# A minibinder against a DUF551 domain-containing protein

Target, a DUF551 domain-containing protein from Hyphomicrobiales: MDEQKKLALISRMGALQKYNGGVAPLTMPLVTLEEYFDGAEGEAGLLCNSPEALNNDTVLATFQSIRKRPEVHDVRIAIVQCDDGEWPFSDKVVITTRVSEEHVTGWLPSGFEPDETWEGDVDHLPAEQVEIPAGYRKLWLWYD

Starting binder, 75 residues: GERVKIVSLRLPDGEEVEGEVRYRFRERGKAEILDVSLWPPDDPENRVFIPAADMPLWLIYQTKKRLQAKIRAEQ

Folding the sequences together gives this model.
């Protein structure tokens, strides 16, 4: 893990709150794929419980490929926890897209199946605002 | 079915502990954490047992990461 890049990612985030011994953002930052993975050196935890033993380079490349699709405006990573000495943790991907959940999940290769999906924001999971072009919406993917 | 790995965990006060993580693989191959037992390395008789339903989110996230790293290192 690159310590300076970790500190840069943490400083990207807004106010942090200690709770139950952890450190969590009050509002989930929605960071770019590159912000989340650059300098993690295999310590980014997104999809760590996948049955396919995915490495960080594979996860990054897969979502970069999805971001390049004409139906996709952007792909972001929602940060949920920042423990001391750890790379910031995420279990959620946000895809800004004009097509249905079924189309998007159909793009996902083996090992990338989310455990839950939903559209739009939910009140108990406040997240950083991002650009949503007309006709687009946020699709959330959650990984257990 | 049930499996066990021992991982190092860091408590919120910065204390390092050992964690015995009991888990199983679900039908799709994902690990499901069942419980964790924590103890300080210099006092292993001082154990705290925490079932998955009582684990706070920070412990769930840290345990998930450390368990997966341990599973892959021991493959």
């Amino acid at each position: 893990m690159d310590e300076q890049k970790k500190l840069a990612l943490i400083s990207r985030m807004g106010a942090l709150q200690k709770y139950n011994g952890g450190v969590a953002p009050l509002t989930m930052p929605l960071v770019t794929l590159e912000e989340y993975f650059d300098g993690a050196e295999g310590e980014a935890g997104l999809l760590c419980n996948s049955p396919e033993a995915l490495n960080n380079d594979t996860v990054l490349a897969t979502f970069q490929s999805i971001r390049k699709r004409p139906e996709v405006h952007d792909v972001r990573i929602a940060i949920v926890q920042c423990d001391d000495g750890e790379w910031p943790f995420s279990d959620k991907v946000v895809i800004t897209t004009r097509v249905s959940e079924e189309h998007v999940t159909g793009w996902l290769p083996s090992g990338f199946e989310p455990d839950e999906t939903w559209e739009g924001d939910v009140d108990h999971l406040p997240a950083e605002q991002v650009e949503i072009p007309a006709g687009y919406r946020k699709l959330w993917l959650w990984y257990d | 079915g049930e499996r066990v790995k021992i991982v190092s965990l860091r408590l919120p006060d910065g204390e390092e502990v050992e964690g015995e993580v009991r888990y199983r693989f679900r039908e799709r191959g994902k690990a499901e954490i069942l419980d964790v037992s924590l103890w300080p390395p210099d006092d292993p008789e001082n154990r705290v047992f925490i079932p998955a339903a009582d684990m706070p989110l920070w412990l769930i996230y840290q345990t998930k990461k450390r368990l997966q790293a341990k599973i892959r290192a021991e493959q």

The target site consisted mostly of loops, including Asn20–Gly21, Cys48–Ala53 and Val80–Phe89, and carried the acidic residues Asp83, Glu86, Asp115 and Asp144. The binder met it mainly with a helix, supported by nearby strands. All structures here were modeled, so every effect on binding is a prediction, not a measurement. Each variant carried replacements in the binder and was compared with the running best.

## The helix face and its neighboring strand

The first variant was Tyr61Asn + Gln68Ala. On the binder's helix, Tyr61 had rested against target Val80, Gln81 and Phe89, while Gln68 had touched target Cys48 and hydrogen-bonded to Asn49. Predicted affinity rose, and this became the running best. Asn61 hydrogen-bonded to Gln81 and still reached Phe89, Ala68 touched Cys48, and binder Gln62 gained a hydrogen bond to target Asp83. Smaller side chains may have let the helix settle into these polar contacts, though neither replacement was tested alone.

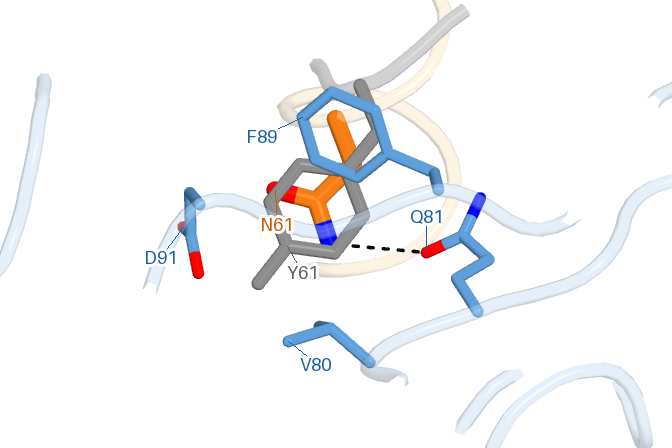
Tyr61Asn beside target Val80, Gln81 and Phe89, with the old side chain in gray, the new one in orange and target residues in blue. Here and below, any dashes link polar atoms that lie close in one sampled model; the discussion ignores those that don't recur across predictions.

Gly29Asn + Arg66His + Arg72Tyr altered a strand glycine that grazed target Pro51 and two helix arginines. Arg66 had formed a salt bridge with target Glu86, and Arg72 had hydrogen-bonded to the backbone of target Cys48. The variant was a far poorer predicted binder. No reliable binding pose emerged; removing two positive charges opposite an acidic site was one plausible cause.

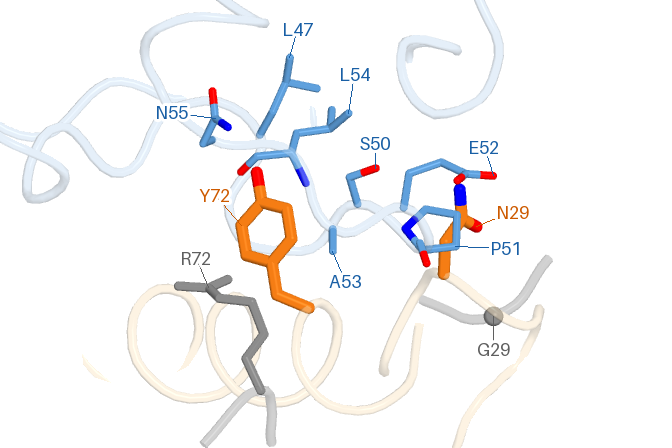
Arg72Tyr and Gly29Asn laid onto the earlier design's pose, near target Ser50, Pro51, Glu52 and Ala53.

In Lys30Thr + Ala31Lys + Arg66Phe, the binder's Glu86 partner was replaced along with two strand residues. Lys30 had lain against target Asn49 and Pro51 and paired with Asp115, and Ala31 had made a backbone hydrogen bond to Asn49. Predicted affinity fell steeply. The model could not place this binder with confidence, perhaps because neither threonine nor phenylalanine could sustain a salt bridge.

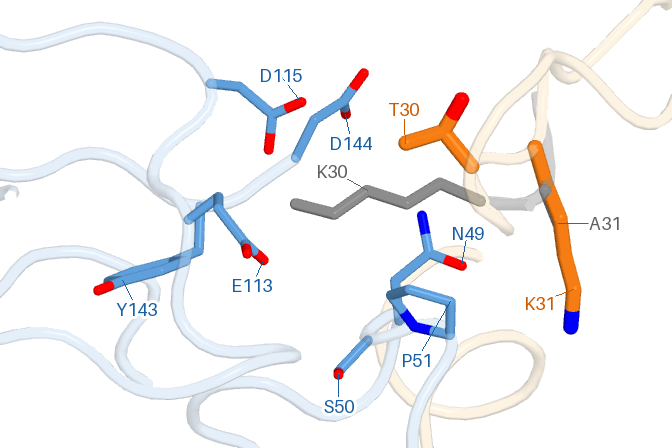
Lys30Thr and Ala31Lys laid onto the earlier design's pose, near target Asn49, Pro51 and Asp115.

Ile60Leu + Asn61Phe + Lys65Arg lay wholly within the helix. Ile60 had no lasting target contact, Asn61 had its hydrogen bond to target Gln81, and Lys65 had paired with target Glu86 and touched Phe89. The combination was computed to be strongly unfavorable. Arg65 kept the lysine's contacts, but Phe61 traded the hydrogen bond for packing that extended to Val80. The bonds from binder Trp58 to target Asn20 and binder Gln62 to target Asp83 also vanished, suggesting that bulkier side chains disturbed the helix's fit.

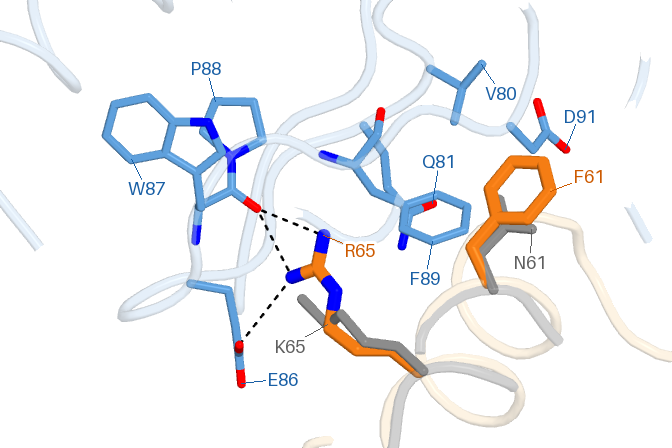
Lys65Arg and Asn61Phe with target Val80, Gln81, Glu86 and Phe89.

## Along the length of the helix

Arg26His + Trp58Val + Ala68Tyr touched three separate regions. Strand residue Arg26 had paired with target Asp144, Trp58 had covered target Asn20 and Gly21 and made backbone hydrogen bonds to Asn20 and Gln81, and Ala68 had met target Cys48. The result was a poorer predicted binder. His26 made no steady contact, Val58 kept the Gln81 bond but packed on Tyr19 and Gln81, and Tyr68 leaned on Asn49. The loss of the broad tryptophan ring may have contributed.

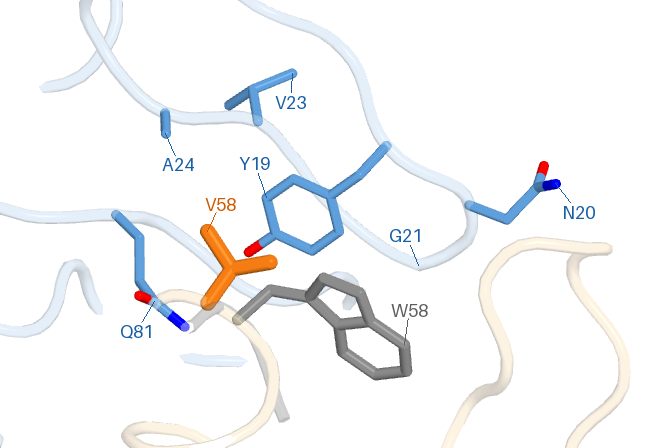
Trp58Val beside target Tyr19, Asn20, Gly21 and Gln81.

Next came Asp35Ser + Leu57Glu + Ala68Met. Strand residue Asp35 had no steady partner, Leu57 had only brushed target Asn20 and Gln81, and Ala68 had touched target Cys48. These replacements were computed to be favorable and were carried forward. Met68 spanned Cys48 and Asn49, binder Trp58 now packed on target Tyr19, and binder Arg72 gained a salt bridge to target Glu43. Flexible, nonpolar methionine plausibly fitted the loop well. Glu57, however, sat near the like charge of target Asp91, so its own contacts suggested no benefit.

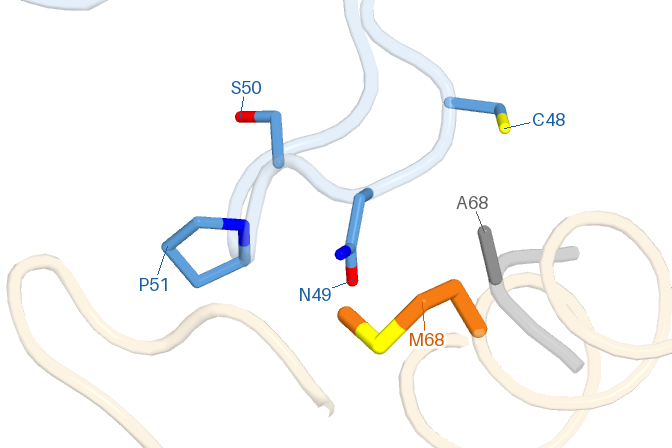
Ala68Met against target Cys48, Asn49, Ser50 and Pro51.

Lys30Tyr + Glu57Val + Lys64Glu removed that glutamate and two lysines. Both lysines had flanked target Asn49, with Lys30 bridging to target Asp115 and Lys64 to target Asp144. Predicted affinity dropped sharply, leaving no dependable pose. Giving up both salt bridges and putting a negative charge where Asp144 had found a partner probably outweighed any relief near Asp91.

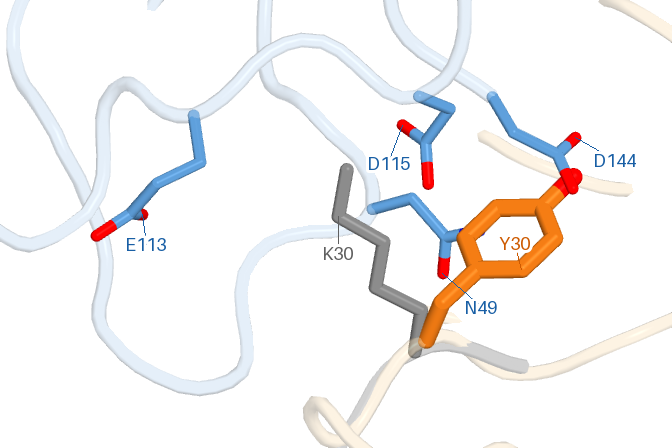
Lys30Tyr laid onto the earlier design's pose, near target Asn49, Glu113, Asp115 and Asp144.

Glu57Leu + Asn61Phe + Met68Gln restored two starting residues and put a ring at position 61. Glu57 had neighbored target Asp91, Asn61 had bonded to target Gln81, and Met68 had covered target Cys48 and Asn49. This was a much poorer predicted binder. Leu57 scarcely reached Gln81, while Gln68 hydrogen-bonded to Asn49, including its backbone. Those added bonds did not rescue the variant, possibly because Phe61 again gave up the Gln81 hydrogen bond, and binder Trp58 lost its own bond to that residue.

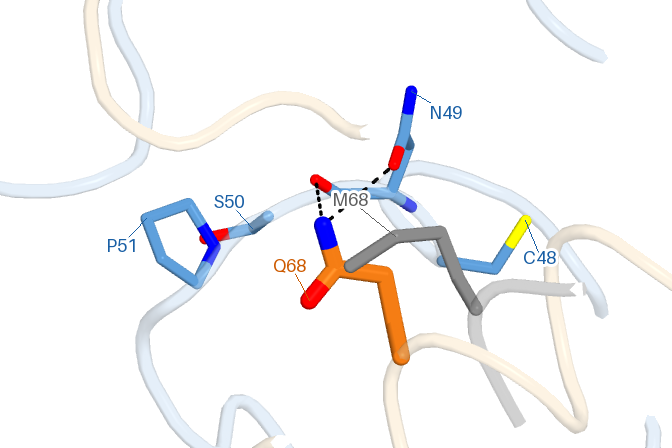
Met68Gln beside target Cys48, Asn49 and Ser50.

## The charged contacts and the Cys48–Ala53 loop

Lys64Arg + Lys65Arg preserved charge in the middle of the helix. Lys64 had touched target Asn49 and paired with Asp144, and Lys65 had touched target Cys48 and paired with Glu86. The pair was computed to be highly unfavorable. Yet both salt bridges survived, Arg64 also reached Cys48, and Arg65 added a bridge to target Asp83. The contacts did not explain the loss, but equal charge evidently did not make these residues interchangeable.

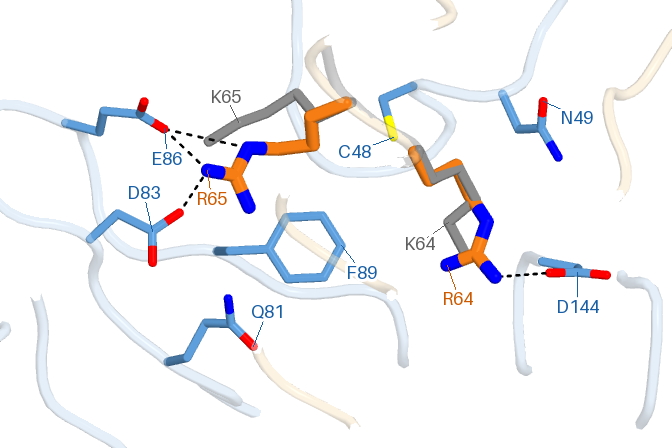
Lys65Arg and Lys64Arg among target Cys48, Asn49, Asp83, Glu86 and Asp144.

Trp58Asn + Arg72Gly shrank a side chain at each end of the helix. Trp58 had packed on target Tyr19 and made a backbone bond to Gln81. Arg72 had paired with target Glu43, bonded to the backbone of Cys48 and Ser50, and lain along Pro51 to Ala53. Predicted affinity fell. Asn58 retained both tryptophan contacts, whereas Gly72 held none, making the missing arginine the likelier cause; glycine also tends to destabilize helices.

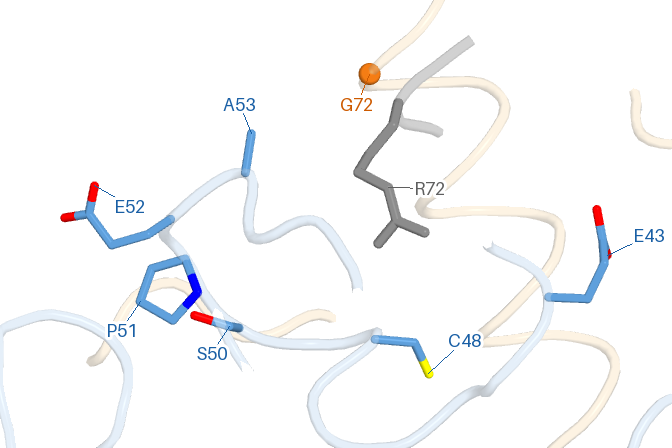
Arg72Gly with target Glu43, Cys48 and Ser50 to Ala53.

Arg3His + Asp54Asn + Met55Ala involved one strand residue and two loop residues, none in steady contact with the target. The variant proved a poorer predicted binder. The new residues made no lasting contacts either, so any effect was presumably indirect, perhaps through the binder's fold.

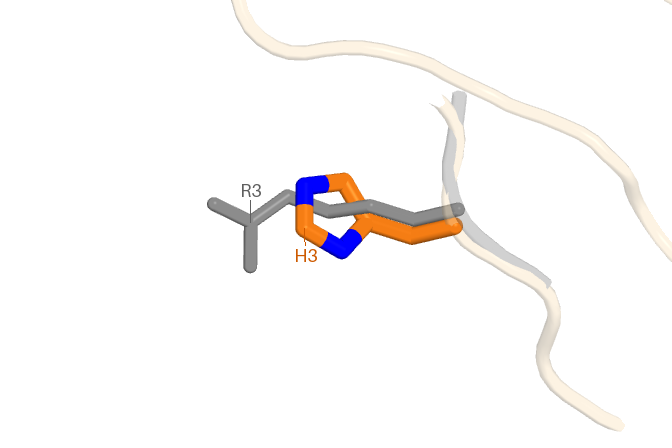
Arg3His, with no target residue close enough to be drawn.

With Gly29Thr + Ala31Gln + Arg72Val, the replacements bracketed the target's Cys48–Ala53 loop. Gly29 had lightly touched target Asn49 and Pro51, Ala31 had made its backbone bond to Asn49, and Arg72 had held the loop backbone and Glu43. Predicted affinity fell a long way, and no convincing pose remained. Larger residues at 29 and 31 may have crowded the strand's approach, while valine could not supply arginine's hydrogen bonds.

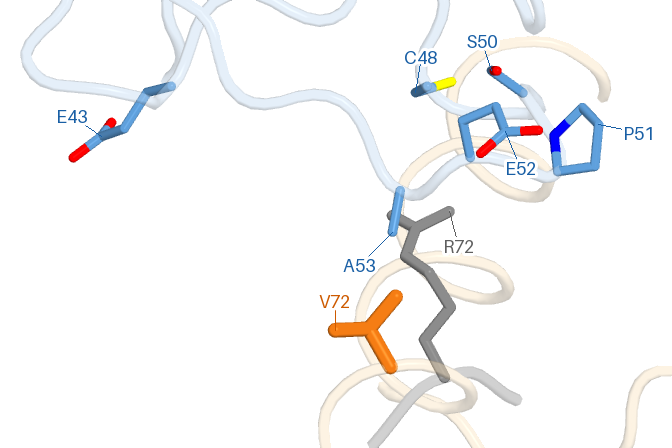
Arg72Val laid onto the earlier design's pose, near target Glu43, Cys48 and Ser50 to Ala53.

Lys30Ala + Lys65Arg + Arg72Gln changed the binder's salt-bridge partners for target Asp115, Glu86 and Glu43, respectively. The set was computed to be very unfavorable. Ala30 touched only Asn49, and Gln72 kept only the Ser50 backbone bond and packing on Ala53. Arg65 retained Glu86 and added a bond to the backbone of target Trp87. The two lost salt bridges offered a likely reason, although both earlier Arg65 variants had also fared badly.

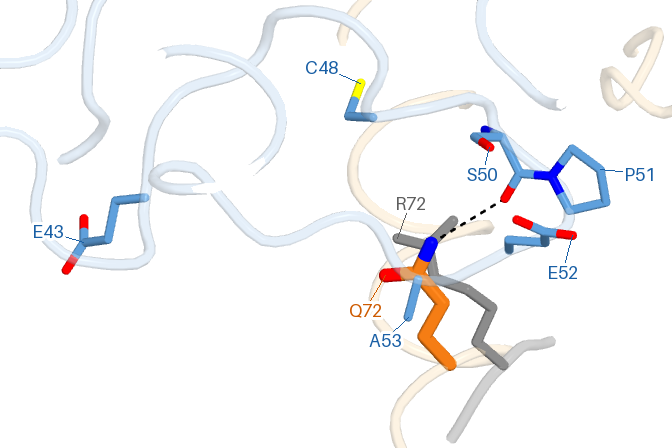
Arg72Gln with target Glu43, Cys48, Ser50 and Ala53.

Asn61Tyr + Lys65Tyr + Ala69Tyr lined one helix face with aromatic rings. Asn61 had bonded to target Gln81, Lys65 had paired with target Glu86, and Ala69 had just reached target Glu43. A far poorer predicted binder resulted. Tyr61 packed on Val80, Gln81 and Phe89 and hydrogen-bonded to Asp91, Tyr65 lay on Gly45 and Cys48, and Tyr69 found no steady partner. The extra packing apparently could not compensate for the lost Gln81 bond and Glu86 salt bridge.

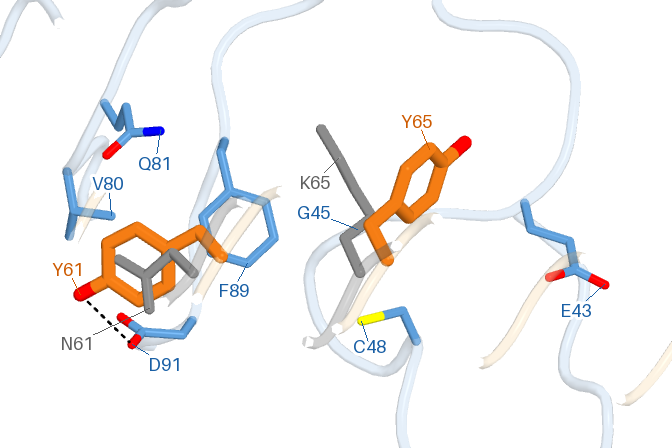
Asn61Tyr and Lys65Tyr near target Gly45, Cys48, Val80, Gln81, Phe89 and Asp91.

## The supporting strands and the rim

Ser8Pro + Arg26Leu + Val48Ile changed three binder strands. None of these residues had a steady target contact in the running best, Arg26 having by then lost its pairing with target Asp144. Predicted affinity rose, and the variant became the running best. The new side chains also stayed clear of the target, but binder Arg28 now paired with Asp144, Pro12 made a backbone bond to target Asn20, and Lys30 regained target Pro51. Binder Arg72 lost its Glu43 bridge. A subtle repositioning of the strands may have been responsible.

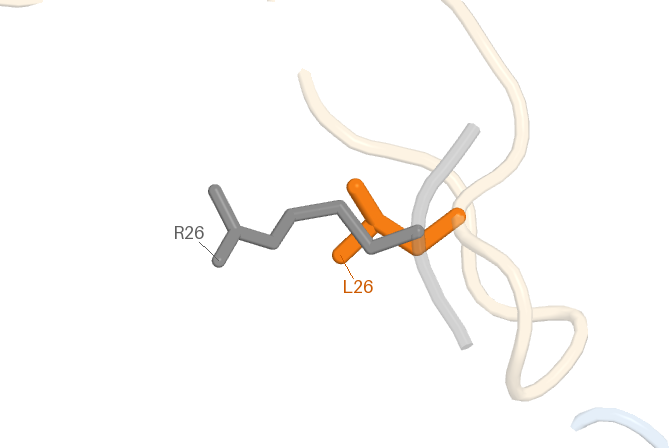
Arg26Leu, with no target residue close enough to be drawn.

In Asp13Thr + Trp58Met + Arg72Lys, loop residue Asp13 had skimmed target Asn20, Trp58 had engaged target Tyr19 and Gln81, and Arg72 had bonded to the backbone of target Ser50 and touched Ala53. The changes were computed to be unfavorable. Thr13 and Met58 largely preserved the old contacts, but Lys72 bonded to the Cys48 backbone instead, and binder Arg28 lost Asp144. Lysine may have been a poor substitute for arginine's broad, flat group of hydrogen-bond donors.

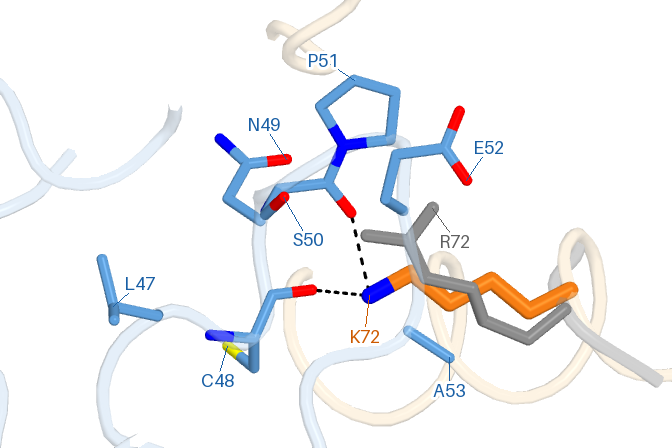
Arg72Lys along the target loop from Leu47 to Ala53.

## The complete interface

The best design overall combined Tyr61Asn, Asp35Ser, Leu57Glu, Met68 (reached by way of alanine), Ser8Pro, Arg26Leu and Val48Ile. It was a far better predicted binder than the start, with a confidently modeled interface.

Its sequence: GERVKIVPLRLPDGEEVEGEVRYRFLERGKAEILSVSLWPPDDPENRIFIPAADMPEWLINQTKKRLMAKIRAEQ

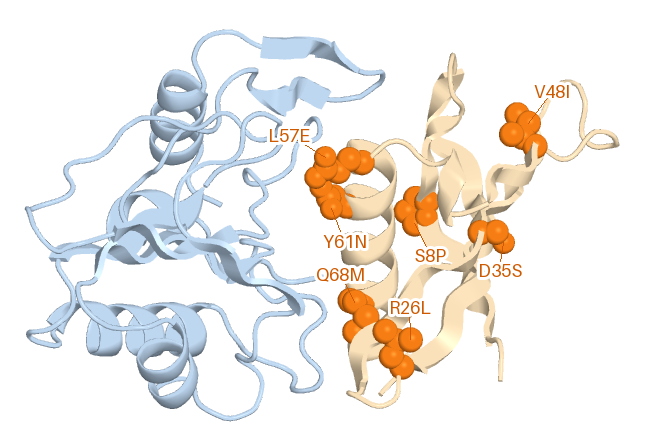
The final complex, with the target in pale blue, the binder in pale orange and side chains that differ from the start as orange spheres.

The predictions favored positive binder residues facing the target's acids: Arg28 and Lys30 at Asp115, Arg28 and Lys64 at Asp144, Lys65 at Asp83 and Glu86, and Arg66 at Glu86. They also favored compact, polar Asn61 against target Gln81, with Gln62 bonding to Asp83, and tryptophan at 58 against target Tyr19. The target's Cys48–Ala53 loop was best served by flexible, nonpolar Met68, hydrogen-bonding Arg72 and small residues at 29 and 31, the latter bonding to Asn49 through its backbone. Binder backbone around Pro12 held target Asn20.

The predictions disfavored aromatic rings at 61, removal of the interface lysines, and even the exchange of Lys64 and Lys65 for arginine. Every variant that replaced Trp58 or Arg72 also lost predicted affinity. Because replacements always came in groups, these preferences remained inferences from recurring patterns, and additional contacts alone were no guarantee of a better predicted binder.